The target is a DUF488 family protein from a Gammaproteobacteria bacterium.

Target sequence: MPIRCTKHVYAPPEADDGCRIIVMRRYPRGVAKWRAHGFLPELAPTLPLVHWYHEQKNAIEAQWHNADPERFGTEIARFWRVYSRRYLSEMRRQRPLIEWLSALERDFGLTLTLLCACHDHRLCHRSLLADLIAESPARRPRR

Starting binder sequence: QKFSKELLKKYFLKFLELFANFSLESGNPDFLYRFVEKFKEEVPGDDDDEFDEAVEKIKKLIR

The predicted pose of the binder on its target:
Amino acid sequence: MPIRCTKHVYAPPEADDGCRIIVMRRYPRGVAKWRAHGFLPELAPTLPLVHWYHEQKNAIEAQWHNADPERFGTEIARFWRVYSRRYLSEMRRQRPLIEWLSALERDFGLTLTLLCACHDHRLCHRSLLADLIAESPARRPRR
Amino acid sequence: QKFSKELLKKYFLKFLELFANFSLESGNPDFLYRFVEKFKEEVPGDDDDEFDEAVEKIKKLIR
């Protein structure tokens, strides 16, 4: 079953969310414990990557957002490709955890909903993580 | 495996907590039992009582 990626941790829980997992560096303020079944900060980007993300995105917004919307789109796409590569590289260190999440879907038939505070899921690690979990192979023999 | 034995045990305990919370919501401990069965072989088990104590503690919470 595919992972349902919800955009916002503060959105009300829905019946078809299944197993709700917070994937943020810190537990979000004002979110009662019953709102989620798990908290996996290991799957959030590292602080250096978060700082790079904000520096680059803010610079692109300041330079192009109003001045040249077409160029802004191009620069955001390039920024996202670099960020995606770096986040996915970080997640190689979390492979067993990602494989276990993938097994929850395949072996238990659970829907997983990944939660974070990003406003735009298209520029958020939860979308990349959802793809990783969906694409994760069955566990393989180690070499 | 890139993770040490201690890290794999840490992640197993995190998933036990996740399944306990989900089982409490549903009132059915079946997911917890199936999770333990599924992943027990993958966690280096050097001591049965550590795993059994964690599982029994959570079973009591679920009722």

The structures and effects described here are predictions from a structural model, and none has been verified by experiment.

## Mutant 1

When p.Phe3His, p.Lys10Arg and p.Glu42Leu are modeled together, the complex is destabilized relative to the starting binder, our first parent. In that parent, Phe3 rests on target Arg93 and Pro96, Lys10 grazes target Glu42, and the binder's own Glu42 hydrogen-bonds to target Trp100. The mutant cannot be placed reliably, so we cannot tell which change matters.

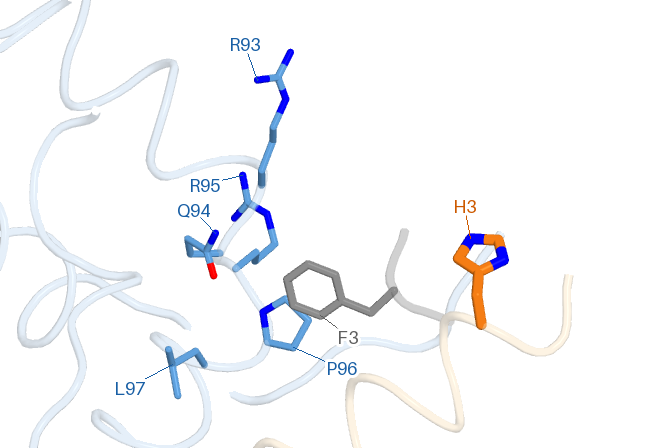
The p.Phe3His site near target Arg93 to Leu97, with the mutant overlaid on the parent's pose; in close-ups, old side chains are gray, new ones orange and target residues blue. These views use one predicted model apiece and draw its polar contacts as dashes; the text goes by what most predictions agree on, which may be fewer bonds.

## Mutant 2

In silico, p.Phe15Trp should lower affinity for the target. Phe15, on the binder's first helix, sits among target Leu40, Leu97, Trp100, Leu101 and Leu104. With tryptophan there is no dependable binding mode, probably because the indole is too bulky for this hydrophobic pocket.

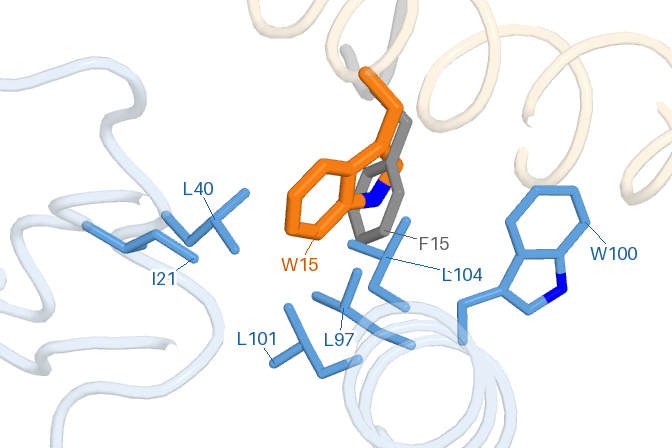
The p.Phe15Trp site with target Ile21, Leu40, Leu97, Trp100, Leu101 and Leu104.

## Mutant 3

After p.Phe3Met, p.Lys14Gly and p.Glu42Asn, the interface is plausibly less stable, and the binder's position becomes uncertain. The ring against target Arg93 and Pro96 goes, as does Lys14's salt bridge to target Glu42, and the side chain that bonds to target Trp100 is shortened. Glycine may also loosen the first helix.

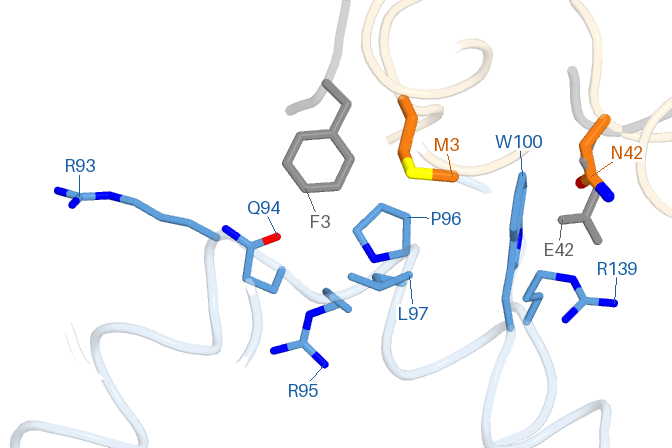
The p.Phe3Met and p.Glu42Asn sites, overlaid on the parent's pose, with target Arg93 to Leu97, Trp100 and Arg139.

## Mutant 4

The form carrying p.Leu8Phe, p.Phe35Val and p.Lys38Leu is predicted to grip the target less tightly. The parent's Leu8 only brushes target Pro96 and Trp100, but Phe35 and Lys38, on the second helix, both meet target Phe108, and Lys38 pairs with target Asp107. No convincing pose emerges, perhaps because valine has less reach and leucine has no charge.

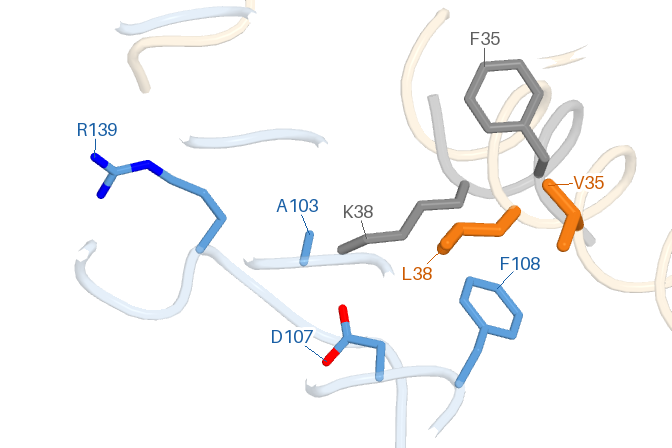
The p.Lys38Leu and p.Phe35Val sites with target Ala103, Asp107, Phe108 and Arg139.

## Mutant 5

With p.Gln1Glu, p.Lys14Asn and p.Glu42Tyr, the binder's modeled hold is weaker, again without a trustworthy pose. Gln1 hardly reaches target Pro96, so the likelier causes are losing Lys14's salt bridge and replacing the carboxylate beside target Trp100, though their effects cannot be separated.

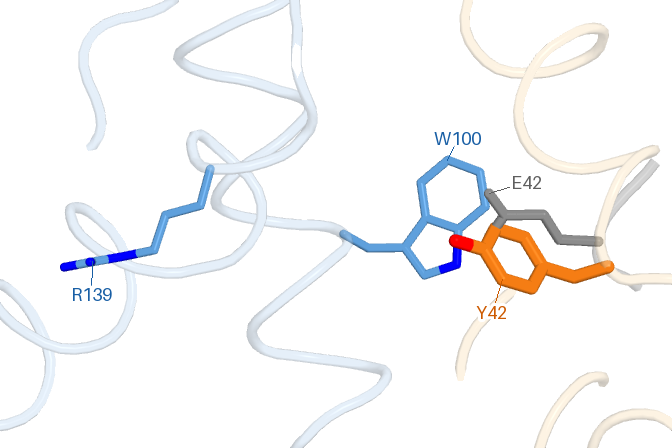
The p.Glu42Tyr site with target Trp100 and Arg139.

## Mutant 6

Modeling p.Leu8Phe, p.Phe12Trp and p.Phe31Leu leaves the complex about as stable, and the parent stays. Neither new ring contacts the target consistently, whereas Phe12 lay against target Trp100, and Leu31 only skims target Phe108 and Leu110, which Phe31 covered. New contacts from binder Phe3 to target Trp100 and binder Leu7 to target Pro96 may compensate.

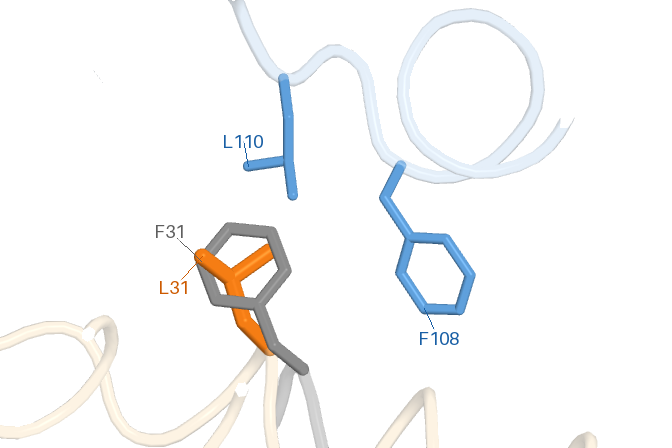
The p.Phe31Leu site with target Phe108 and Leu110.

## Mutant 7

In silico, p.Glu17Ile and p.Glu25Ala should leave affinity much as it is, so neither is kept. Glu17's faint contact with target His37 disappears, and Ala25 only grazes the histidine that Glu25 hydrogen-bonded. That bond appears dispensable here.

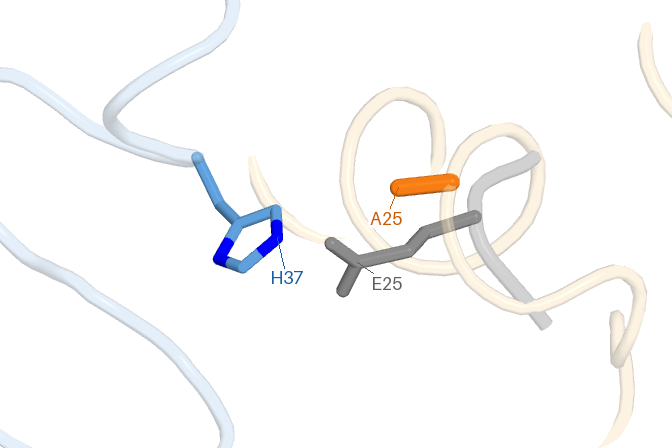
The p.Glu25Ala site with target His37.

## Mutant 8

The interface after p.Phe3Val and p.Asn21Glu is plausibly less stable, with no well-defined pose. Valine offers target Arg93 and Pro96 less surface than phenylalanine does. Binder Asn21 hydrogen-bonds to the backbone of target His37, and glutamate, longer and unable to donate a hydrogen bond, may be a poor replacement.

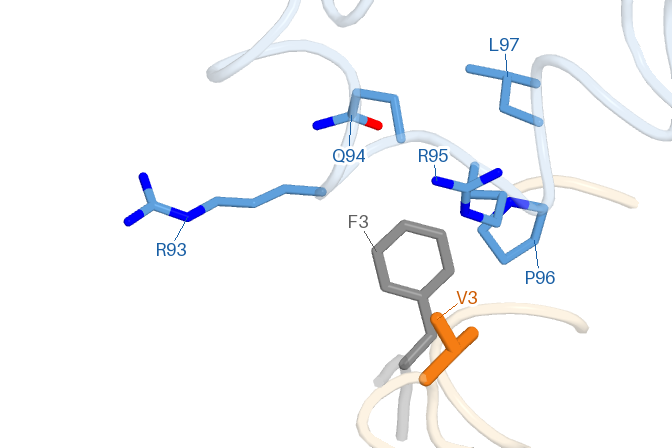
The p.Phe3Val site, overlaid on the parent's pose, with target Arg93 to Leu97.

## Mutant 9

The binder bearing p.Phe12Ile and p.Leu18Arg is expected to grip less tightly. In the parent, Phe12 meets target Trp100, and Leu18 nestles among target Cys19, Ile21, His37 and Gly38. The mutant finds no reliable placement. I suspect the charge introduced into that largely nonpolar patch, although isoleucine could contribute.

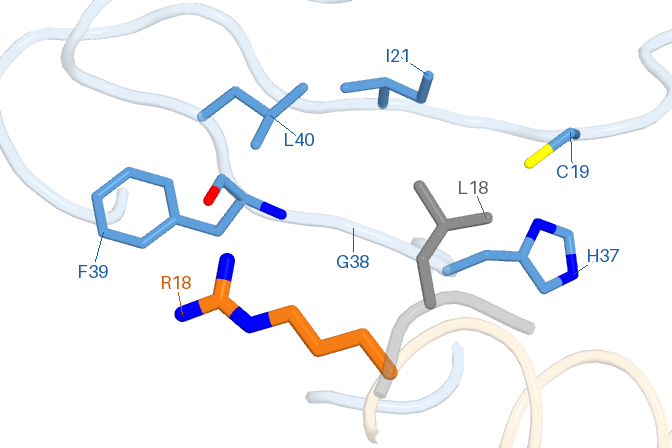
The p.Leu18Arg site, overlaid on the parent's pose, with target Cys19, Ile21 and His37 to Leu40.

## Mutant 10

In the variant with p.Lys2Val, p.Phe3Trp and p.Arg34Asp, the predicted hold is stronger, and this becomes the parent. Trp3 spreads over target Gln94, Pro96 and Leu97 and hydrogen-bonds to the backbone of target Arg93, which a phenyl ring cannot do. Position 2 makes no lasting contact either way, and Asp34 touches target Phe108 less than arginine did, while binder Phe35 gains target Leu104. Tryptophan is an attractive explanation, but it is not tested alone.

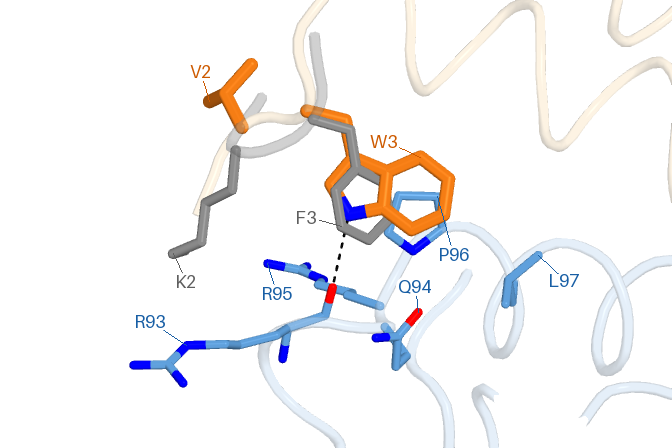
The p.Phe3Trp and p.Lys2Val sites with target Arg93 to Leu97.

## Mutant 11

When p.Trp3Tyr, p.Tyr11Val and p.Glu25Asp are modeled, the complex is destabilized. The pose shifts, and Tyr3 hydrogen-bonds to target Glu99 instead of the Arg93 backbone. Val11 reaches target Pro96, Leu97 and Trp100 but cannot make tyrosine's hydrogen bond to target Glu42. Asp25 keeps the bond to target His37 and gives up this parent's salt bridge to target Arg20.

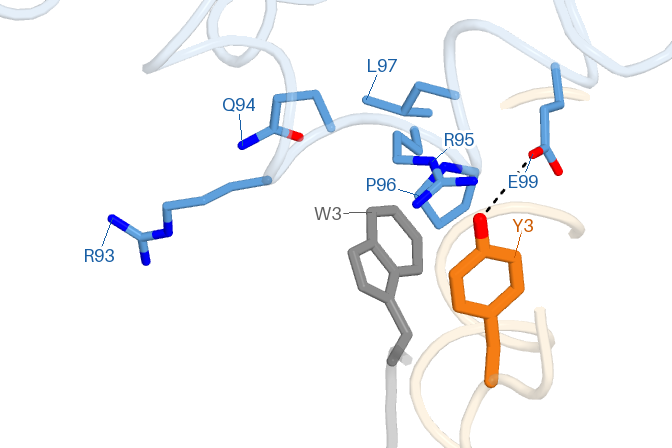
The p.Trp3Tyr site with target Arg93 to Leu97 and Glu99.

## Mutant 12

In silico, p.Trp3Tyr, p.Phe15Leu and p.Glu25Asp should raise affinity, and all are carried forward. Tyr3 now bonds to the backbone of target Arg92 and lies against Arg93 and Pro96, while Asp25 again holds target His37. Leu15 keeps target Leu97, Trp100 and Leu101 but lets go of Leu40 and Leu104. Binder Tyr11 moves its hydrogen bond from target Glu42 to Gln94. Since mutant 11 shares two of these substitutions, the difference lies in retaining Tyr11, introducing Leu15, or both.

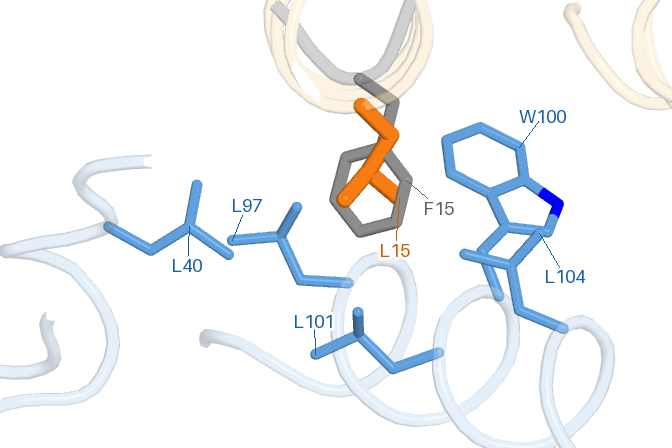
The p.Phe15Leu site with target Leu40, Leu97, Trp100, Leu101 and Leu104.

## Mutant 13

After p.Val2Lys, p.Leu8Lys and p.Glu42Ile, the interface is plausibly far less stable. Position 2 still has no regular partner. Lys8 abandons leucine's contact with target Pro96 and just brushes Trp100, and Ile42 trades the hydrogen bond to target Trp100 for nonpolar contact with Trp100 and Ala103. Adding positive charge and removing negative charge may both be unwelcome on this arginine-rich target.

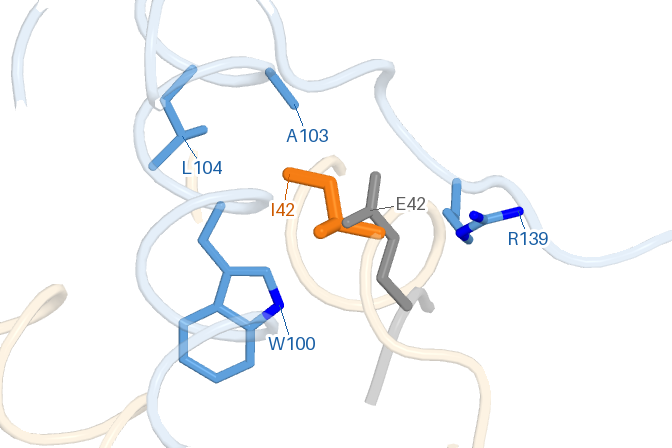
The p.Glu42Ile site, with the parent overlaid on the mutant's pose, beside target Trp100, Ala103, Leu104 and Arg139.

## Mutant 14

The p.Tyr11Val form is predicted to grip the target less tightly. Valine touches target Pro96, Leu97 and Trp100, but loses tyrosine's contact with target Glu42 and its hydrogen bond to Gln94. Binder Tyr3 also loses its bond to target Arg92. This single substitution suggests that the site rewards a long ring with a polar tip, and it may explain mutant 11.

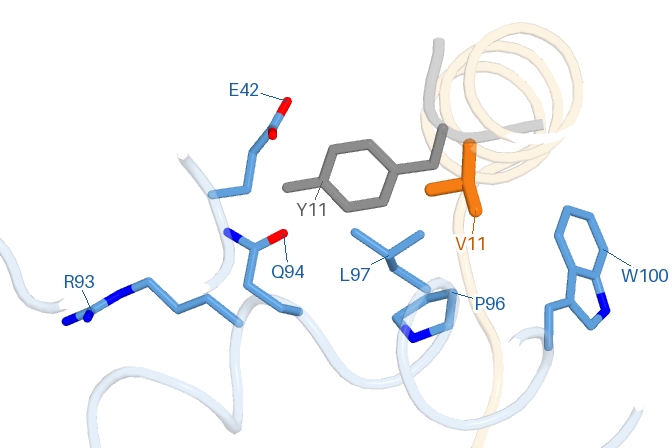
The p.Tyr11Val site with target Glu42, Arg93, Gln94, Pro96, Leu97 and Trp100.

## Mutant 15

With p.Leu8Lys, p.Tyr11Val and p.Glu42Ile, the computed hold is much weaker. Val11 behaves as before, while Lys8 and Ile42 give up their contact with target Pro96 and bond to target Trp100, respectively, and only graze that tryptophan. The loss exceeds that from p.Tyr11Val alone, implicating the pair shared with mutant 13 without distinguishing between them.

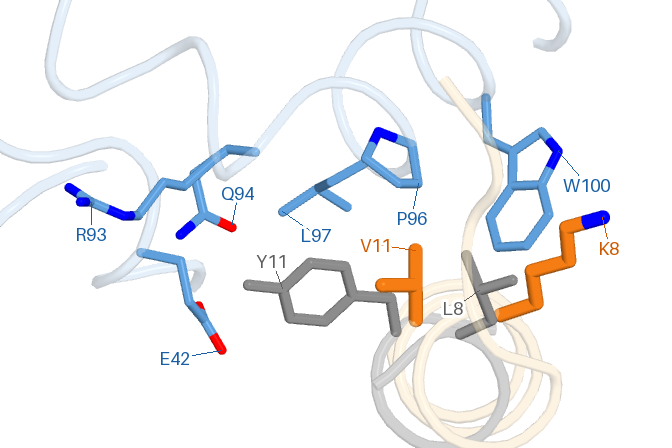
The p.Tyr11Val and p.Leu8Lys sites with target Glu42, Arg93, Gln94, Pro96, Leu97 and Trp100.

## Mutant 16

When p.Lys38Gly is modeled, the complex is destabilized. Lysine's salt bridge to target Asp107 is exchanged for glancing contact with target Pro141 and Arg142. Binder Asp34 also slips off target Phe108, and binder Phe39 off target Ala103. In this parent, the lysine seems to help seat the second helix.

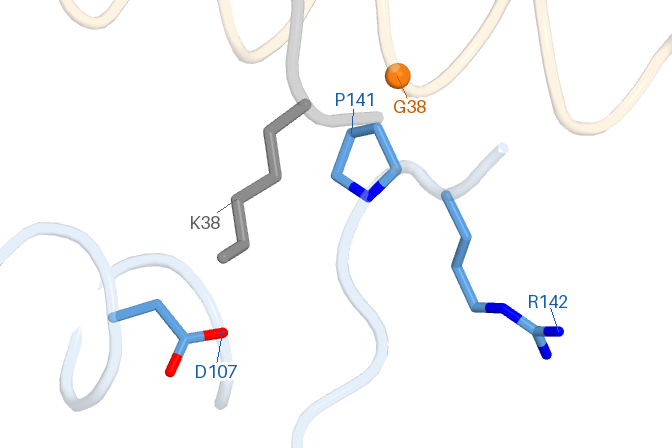
The p.Lys38Gly site with target Asp107, Pro141 and Arg142.

## Mutant 17

In silico, p.Leu7Glu and p.Glu42Phe should lower affinity. Position 7 has no persistent partner before or after. Phe42 lies against target Trp100 and Arg139 to Pro141, but forfeits the hydrogen bond to Trp100. The broader contact brings no net gain, perhaps because an acid suits these arginines better.

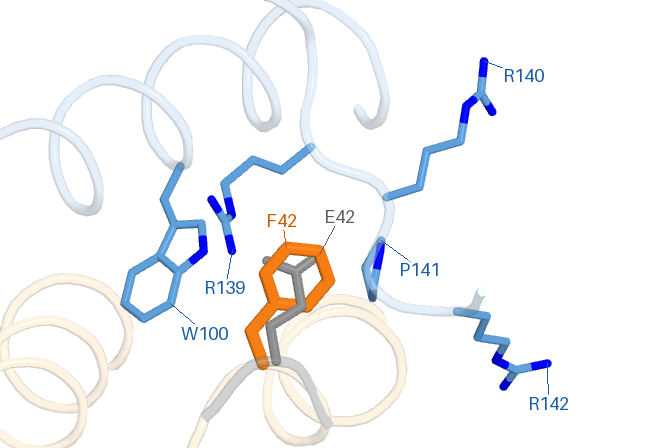
The p.Glu42Phe site with target Trp100 and Arg139 to Arg142.

## Mutant 18

The interface after p.Phe19Ile and p.Asp34Met is plausibly more stable, making this the new parent. Ile19 keeps target Leu104 but releases Leu110, and Met34 offers target Phe108 a nonpolar neighbor in place of a carboxylate. On the second helix, Phe31 gains target Gly109 and Phe35 gains target Trp100. Binder Glu42 loses its bond to Trp100, and Lys38 leaves target Asp107 for Phe108. Better hydrophobic packing may outweigh those polar losses, though neither substitution can take sole credit.

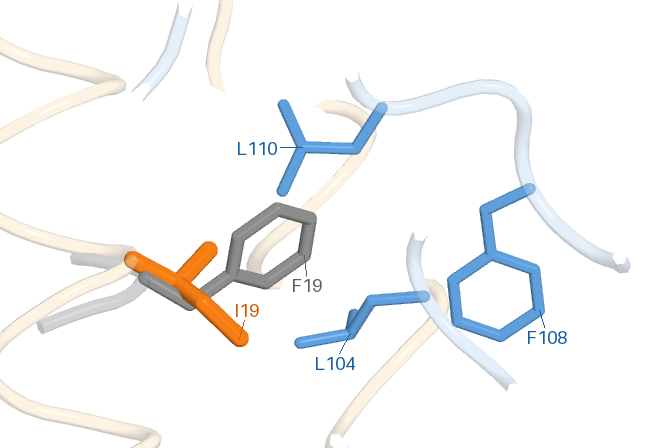
The p.Phe19Ile site with target Leu104, Phe108 and Leu110.

## Mutant 19

Made in this parent, the p.Lys38Gly form is predicted to grip more tightly, and it is kept. Lysine's contact with target Phe108 gives way to a main-chain hydrogen bond between binder Gly38 and target Arg142, and binder Phe39 gains target Arg140. Unlike in mutant 16, there is no salt bridge left to lose, and removing the side chain presumably lets the target's C-terminal tail approach.

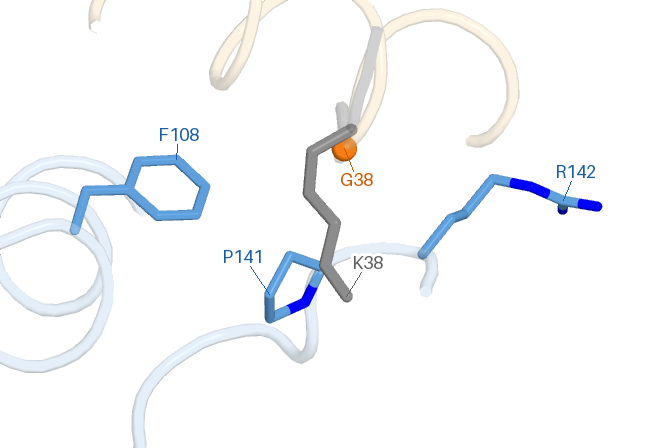
The p.Lys38Gly site with target Phe108, Pro141 and Arg142.

## What the target wants

Mutant 19 is the best design overall, with a confidently modeled interface and predicted binding far better than the starting binder's.

Final binder sequence: QVYSKELLKKYFLKLLELIANFSLDSGNPDFLYMFVEGFKEEVPGDDDDEFDEAVEKIKKLIR

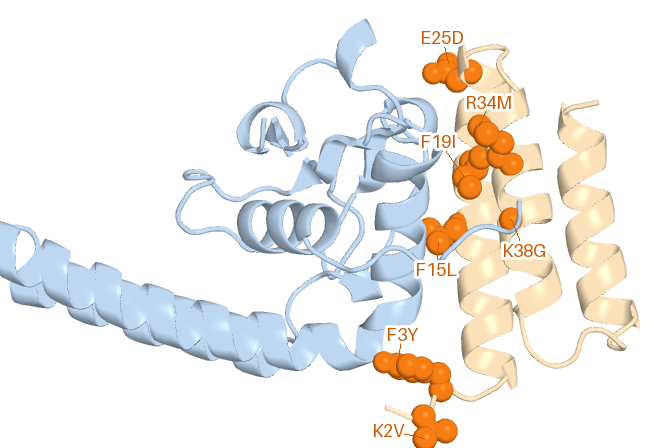
The final complex, with the target pale blue, the binder pale orange and side chains that differ from the start as orange spheres.

The predictions favor a hydrophobic face across the target helix bearing Leu97, Trp100 and Leu104. Binder Phe12, Leu15, Ile19, Phe35 and Phe39 supply it, with leucine or phenylalanine accommodated at 15 and tryptophan disfavored. Binder Leu18 and Phe22 extend it toward target Cys19, and Phe31 and Met34 cover target Phe108.

At the edges, they favor rings that can hydrogen-bond: tyrosine or tryptophan at binder position 3, for the target backbone at Arg92 or Arg93, and tyrosine rather than valine at 11, for target Gln94. Binder Lys14 pairs with target Glu42, and Asn21 holds target His37, whereas the bond from position 25 seems optional. Binder Glu42 ends up paired with target Arg139, and every mutant replacing it fares worse, though always with other substitutions present.

The same caveat applies to avoiding positive charges at binder positions 8 and 18. Position 38 depends on its surroundings: lysine is favored while it reaches target Asp107, and glycine once that bridge is gone and the backbone can meet the target's tail.